The target is excisionase from Arthrobacter sp. H-02-3, possibly a single domain of it: MVNDLLAPTELGARLGKSQAALAQWRYLGVGPKFIKLGRNIRYRASDVEAWLDRQTMQRTGDTADGAS

The starting binder is a 125-residue nanobody: QVQLVESGGGSVQAGGSLRLSCAASGSTFTILVMGWFRQAPGKEREGVAALRTLTGKTYYADSVKGRFTVSLDNAKNTVYLQMNSLKPEDTALYYCAARRGGIRGWHRERIYRYWGQGTQVTVSA

Predicted starting complex, target first:
Amino acid sequence: MVNDLLAPTELGARLGKSQAALAQWRYLGVGPKFIKLGRNIRYRASDVEAWLDRQTMQRTGDTADGAS
Amino acid sequence: QVQLVESGGGSVQAGGSLRLSCAASGSTFTILVMGWFRQAPGKEREGVAALRTLTGKTYYADSVKGRFTVSLDNAKNTVYLQMNSLKPEDTALYYCAARRGGIRGWHRERIYRYWGQGTQVTVSA
Repeated sequence: MVNDLLAPTELGARLGKSQAALAQWRYLGVGPKFIKLGRNIRYRASDVEAWLDRQTMQRTGDTADGAS
Repeated sequence: QVQLVESGGGSVQAGGSLRLSCAASGSTFTILVMGWFRQAPGKEREGVAALRTLTGKTYYADSVKGRFTVSLDNAKNTVYLQMNSLKPEDTALYYCAARRGGIRGWHRERIYRYWGQGTQVTVSA
């Protein structure tokens, strides 16, 4: 079991997002959960994965809303 | 941007083992799920196993649980499929696939953006 913490630079590389985009997400409260350790921001890998699962759709109309 | 190359296929007798490899190259930092699929003659391609690259958590089709193990090289650029206790029904062309999103729907081929060319596994009775 791994309890990895990712720095914002690492997460940005993994998601293909700029540091500005991640900061905006944190300000707006729309991205993965994050941890403030003093001035430092960290992301728990499991929280990133949970957030990604909420963003993932199989296909609009194939799931909750029926067939299209 | 991402190229996947499978290797390690071959012929074995039932009960045998094979280890497949999937080497990823290119812009691999954004790959968050790696999966293995197979297509037997006359059948649709089906998901076999998948792995989350951030945590290493793994998922398996019921038909291979306990026999197959997916793992990731510590460099995160190569995924392995260890196949033990092989059966004739495991005969198929095995494909490696990769995506940038989460794990939901991991067994469905349509969620994966990158695909390898496949490696043949043949299991004799």

The site is mostly helical, taking in target Ala13 to Gly16, the stretch from Ala45 to Met57, and Leu6. Numbering is sequential along each chain, with no antibody scheme. All structures and effects here are computed, and none has been checked by experiment. Each mutant is made from the working design and supplants it only if predicted to bind better.

The first mutant carries Phe29→Leu in CDR1 and Arg99→Glu in CDR3. The starting nanobody has no reliable pose, so neither old residue has assignable contacts. The pair is predicted to boost binding greatly and becomes the working design. Leu29 rests against target Ala13 and Arg14, and its backbone hydrogen-bonds to Arg14. Glu99 finds no stable partner, which suggests, without proving, that leucine matters more.

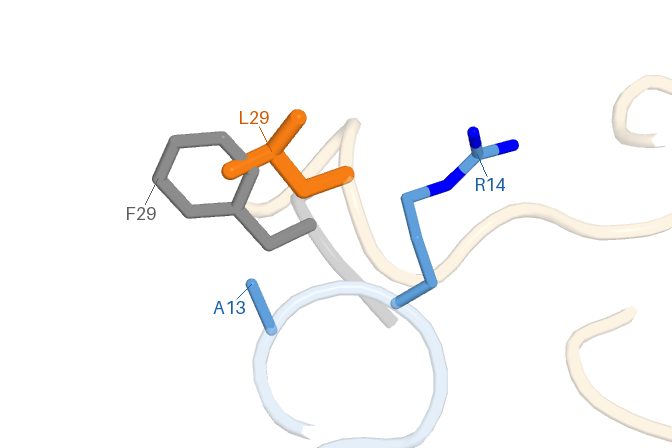
Phe29→Leu beside target Ala13 and Arg14, with the old side chain gray, the new one orange and target residues blue. Throughout, dashed lines are the polar contacts of just the one model drawn; some don't hold up in repeat predictions, and the text doesn't count them.

Gly102→Ser and Arg104→Asn alter CDR3, where the glycine backbone bonds to target Thr56 and the arginine lies against Thr56 and Met57. The predicted effect is negative. Ser102 still bonds to Thr56, but Asn104 loses contact, the pose shifts, and binder Ile103 gives up its backbone bond to target Asp53. Either replacement may have unsettled the loop.

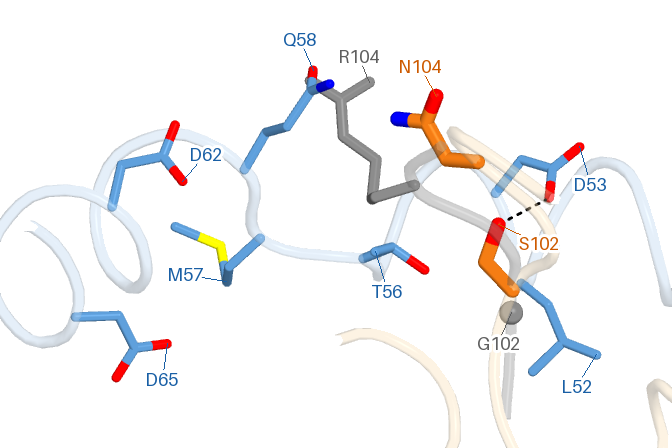
Gly102→Ser and Arg104→Asn near target Asp53, Thr56 and Met57.

Next come Leu32→Tyr, Gly102→Ile and Trp106→Thr. Leu32 packs against target Leu52, Gly102 bonds to Thr56, and Trp106 grazes Ser68. Together they are predicted to diminish binding sharply, and no dependable pose remains. Extra bulk at 32 or 102 could crowd the interface.

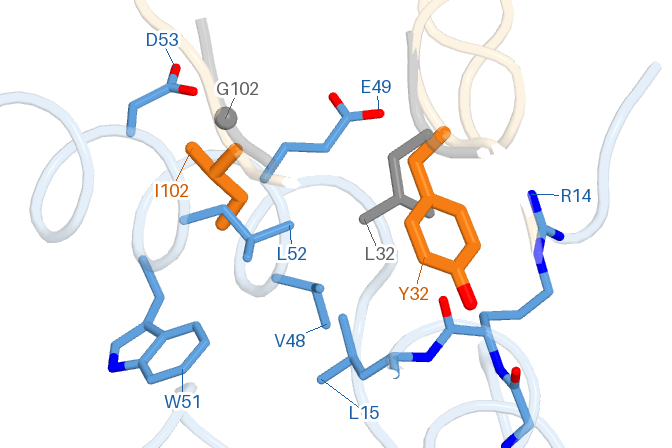
Leu32→Tyr and Gly102→Ile laid onto the earlier pose, near target Arg14, Leu15, Leu52 and Asp53.

Gly56→Val and Tyr59→Gly change two CDR2 residues without lasting target contacts, while Ile103→Pro changes one whose backbone bonds to target Asp53. The predicted effect is strongly negative, with no credible pose. Proline lacks an amide hydrogen and might break that bond, though the other replacements could also distort CDR2.

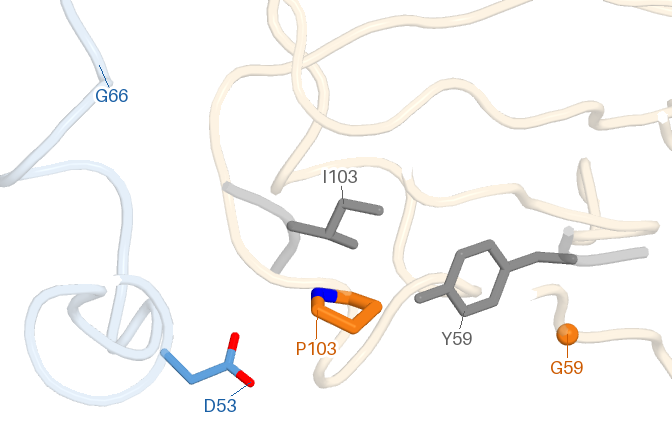
Ile103→Pro and Tyr59→Gly, with target Asp53 and Gly66.

In CDR1, Leu29→Gln and Thr30→Trp replace two residues that lean on target Arg14, the leucine also reaching Ala13. Predicted binding falls steeply, and the model cannot place the nanobody with confidence. Glutamine may be too polar for this patch, or tryptophan too large.

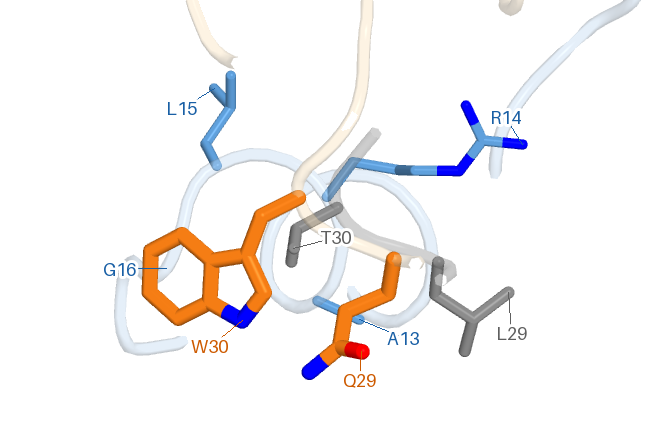
Leu29→Gln and Thr30→Trp beside target Ala13 through Gly16.

Ile31→Phe acts alone on a CDR1 residue that only brushes target Arg14. It is predicted to diminish binding severely, leaving the pose uncertain. So light a contact does not explain this; perhaps the ring changes the loop's shape.

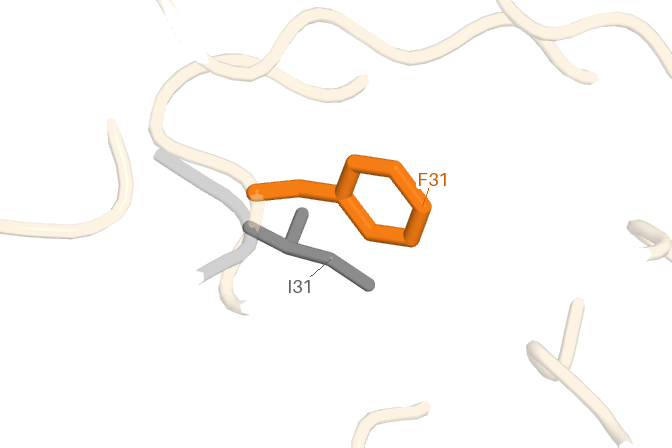
Ile31→Phe, with no target residue near enough to draw.

Thr55→Leu replaces a CDR2 residue that sits against target Ala45 and Glu49 and hydrogen-bonds to Glu49 through both backbone and side chain. The predicted effect is large and negative, and no reliable pose emerges. Leucine is bulkier and has no hydroxyl, so it probably fits poorly beside the carboxylate.

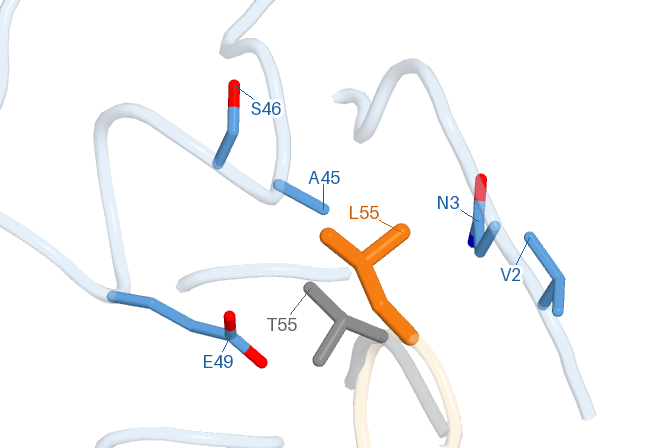
Thr55→Leu near target Ala45, Ser46 and Glu49.

Leu29→Ile and Arg104→His touch both ends of the site: the leucine meets target Ala13 and Arg14, the arginine Thr56 and Met57. Predicted binding is essentially unchanged, so the working design stays. Ile29 keeps the packing and backbone bond with Arg14, binder Ile31 adds another such bond, and His104 just skims target Thr56 and Asp65. Both replacements may be tolerated, or a gain may offset a loss.

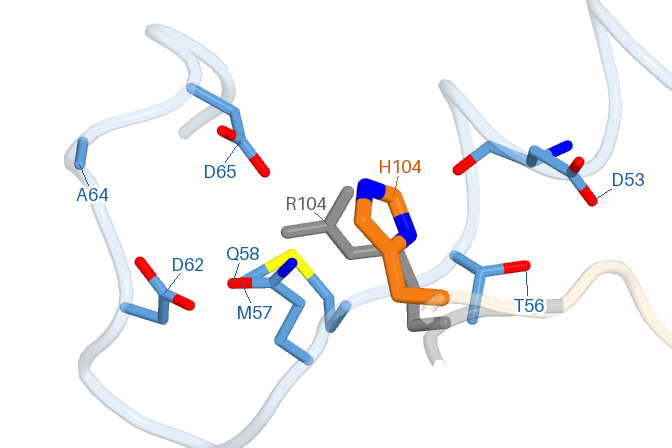
Arg104→His near target Thr56, Met57 and Asp65.

Arg52→Ser shortens a CDR2 side chain that forms salt bridges with target Glu49 and Asp53. This is predicted to boost binding, and it enters the working design. Ser52 hydrogen-bonds to Glu49 and the pose shifts: binder Leu32 now packs against Arg14, Ile103 against Glu49, and Leu54 against Ala45 instead of Arg14, while Thr55 loses its backbone bond. The smaller residue seems to allow a fit worth more than the salt bridges.

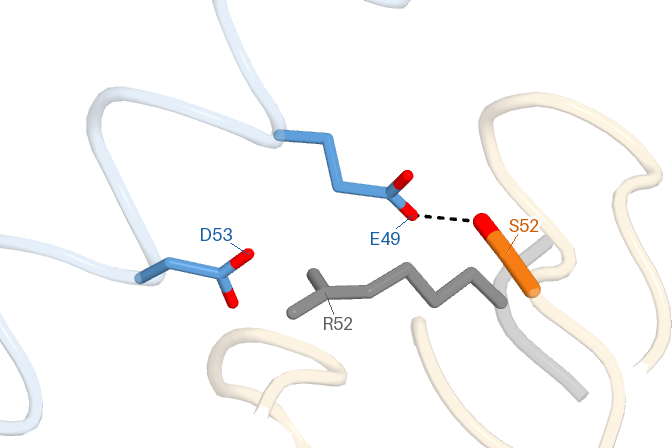
Arg52→Ser opposite target Glu49 and Asp53.

Arg100→Tyr changes a CDR3 residue with no consistent target partner. The predicted effect is strongly negative. Tyr100 hardly reaches target Leu52, and binder Thr30 comes away from Arg14. In this setting the ring apparently gains little while disturbing CDR1.

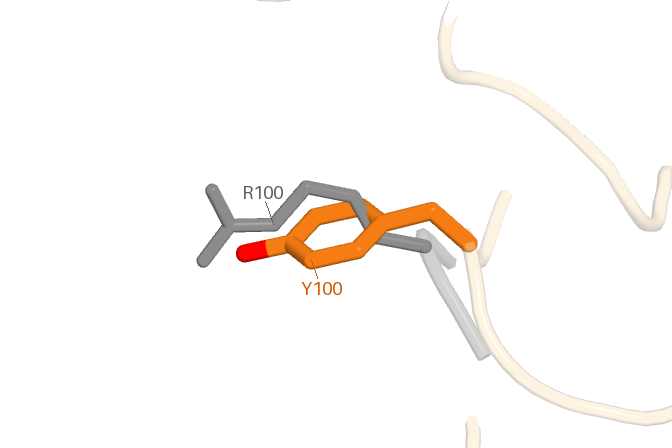
Arg100→Tyr, with no target residue within drawing range.

Leu29→Ser, Tyr59→Lys and Gly101→Glu span all three loops. Leu29 covers target Ala13 and Arg14, Tyr59 grazes Glu49, and Gly101 brushes Leu52 and Thr56. The mutant is predicted to diminish binding greatly. Ser29 keeps the backbone bond without the packing, Lys59 has no steady contact, and Glu101 skims target Thr56 and Arg59. Binder Gly102 loses its bond to Thr56, and Ile103 leaves Glu49. Weakened contacts in two loops probably add up.

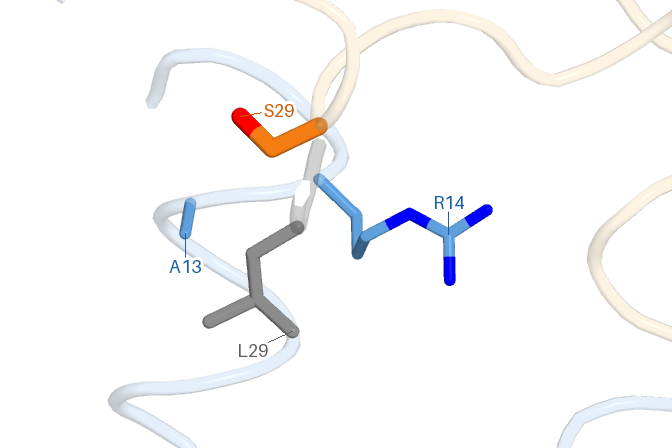
Leu29→Ser beside target Ala13 and Arg14.

Leu32→Phe, Ser52→Thr and Leu54→Arg follow. Leu32 lies on target Arg14, Ser52 bonds to Glu49, and Leu54 nestles among Ala45, Val48 and Glu49. Predicted binding drops sharply, with no trustworthy pose. A charge on that partly hydrophobic patch is one plausible cause, added bulk at 32 or 52 another.

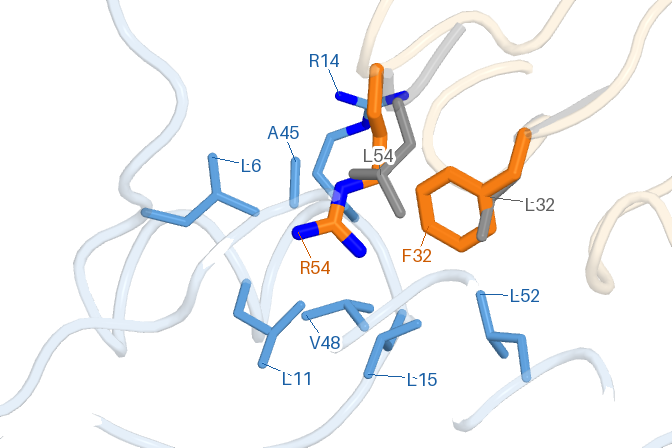
Leu32→Phe and Leu54→Arg laid onto the earlier pose, near target Arg14, Ala45, Val48 and Leu52.

With Ile31→Leu, Thr53→Ile and Tyr112→Arg, the old residues respectively graze target Arg14, hydrogen-bond to it, and make no lasting contact. The predicted effect is heavily negative, and the nanobody has no clear placement. Losing the Thr53 hydroxyl may matter, although position 31 has already proved sensitive.

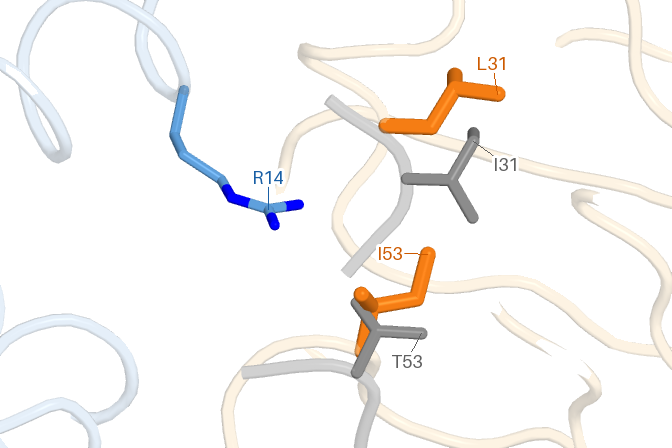
Ile31→Leu and Thr53→Ile around target Arg14.

Ser52→His arrives with Ile111→Ser and Arg113→Tyr in CDR3. Ser52 bonds to target Glu49, Ile111 brushes Ser68, and Arg113 has no steady partner. The combination is predicted to diminish binding drastically and yields no convincing pose. Histidine may obstruct the fit that serine allows, but its effect is not isolated.

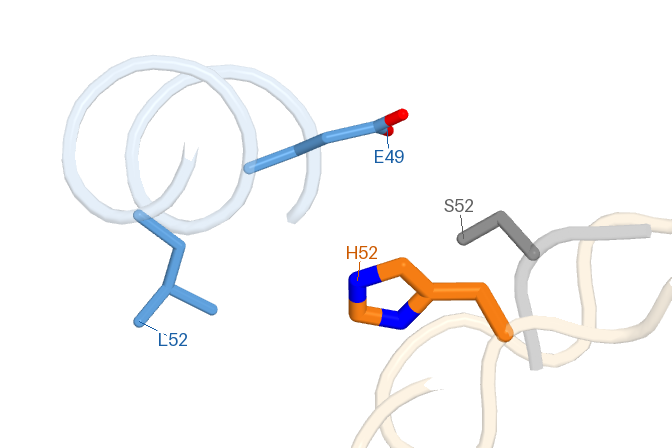
Ser52→His near target Glu49 and Leu52.

Thr30→Ser, Tyr59→Lys and Glu109→Ala replace a residue resting on target Arg14, one grazing Glu49, and one without stable contacts. The predicted effect is negative. Ser30 only skims Ala13 and Arg14, and neither Lys59 nor Ala109 engages. Binder Lys57 gains a salt bridge to target Glu49 while Leu54 leaves Ala45, so lost packing may outweigh the new charge pair.

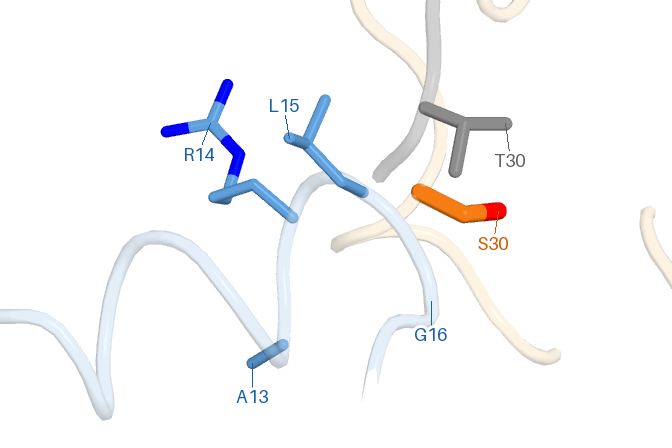
Thr30→Ser beside target Ala13 and Arg14.

Glu99→Arg, Arg100→Tyr and His107→Tyr all fall in CDR3. Glu99 lightly touches target Arg59, and the other two have no regular contacts. The trio is predicted to boost binding and is carried forward. Arg99 hydrogen-bonds to target Thr56, Tyr100 packs against Leu15 and bonds to its backbone, and Tyr107 stays unengaged. Binder Ile31 gains a backbone bond to Arg14, though Thr30 leaves Arg14, Leu54 leaves Ala45, and Thr55 loses its bond to Glu49. Since Tyr100 alone fared badly, it seems to need a companion replacement, perhaps the restored Arg99.

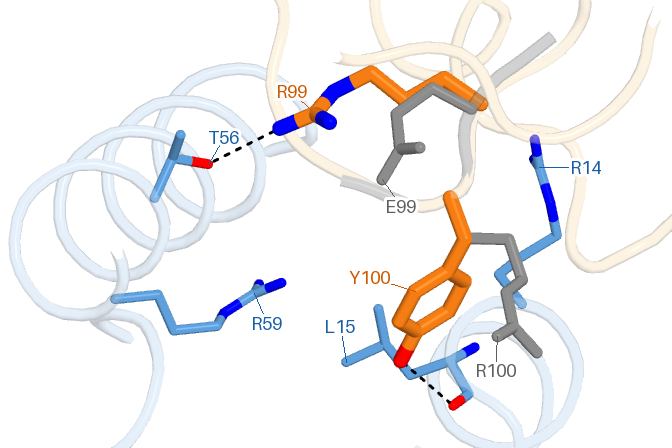
Glu99→Arg and Arg100→Tyr near target Arg14, Leu15, Thr56 and Arg59.

Leu32→Tyr is paired with Arg104→Leu. Leu32 lies against target Arg14 and Leu52, while Arg104 packs against Asp53 and Met57 and bonds to Asp53 through its backbone. Predicted binding is greatly diminished. Tyr32 keeps both contacts and adds a bond to the Arg14 backbone, and Leu104 keeps Asp53 but loses Met57. Elsewhere, binder Leu54 leaves Val48, Arg99 releases Thr56, and Tyr100 stops packing on Leu15. The larger ring may push its neighbors away, though Leu104 could share the blame.

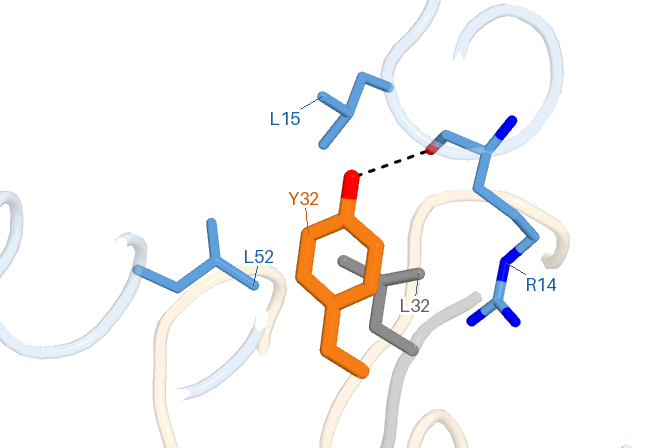
Leu32→Tyr among target Arg14, Leu15 and Leu52.

The best design overall carries Phe29→Leu, Arg52→Ser, Arg100→Tyr and His107→Tyr, with the original arginine back at 99. It is predicted to bind far better than the starting nanobody, and its modelled interface is moderately confident.

Its sequence is: QVQLVESGGGSVQAGGSLRLSCAASGSTLTILVMGWFRQAPGKEREGVAALSTLTGKTYYADSVKGRFTVSLDNAKNTVYLQMNSLKPEDTALYYCAARYGGIRGWYRERIYRYWGQGTQVTVSA

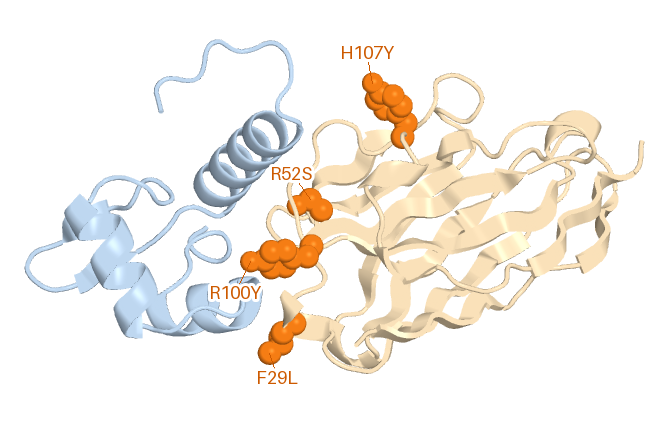
The whole final complex, with the target pale blue, the binder pale orange and side chains that differ from the start as orange spheres.

The predictions favor a binder that surrounds target Arg14, with leucine or perhaps isoleucine at 29, Ile31, Leu32 and a hydrogen-bonding Thr53. Around target Glu49, they favor a small hydroxyl side chain at binder position 52, a compact threonine at 55, and a hydrophobic Leu54 reaching target Val48. In CDR3, they favor Arg99 bonding to target Thr56 together with Tyr100 on Leu15, plus backbone bonds from binder Ile103 and Arg104 to target Asp53.

The clearest things to avoid are phenylalanine at binder position 31, leucine at 55, and Tyr100 without its accompanying replacements. Aromatic rings at 32, polar residues at 29, arginine at 54 and proline at 103 also look unfavorable, though they appear only in combinations. Across the site, the predictions seem to reward close fit and modest hydrogen bonds more than extra bulk or salt bridges.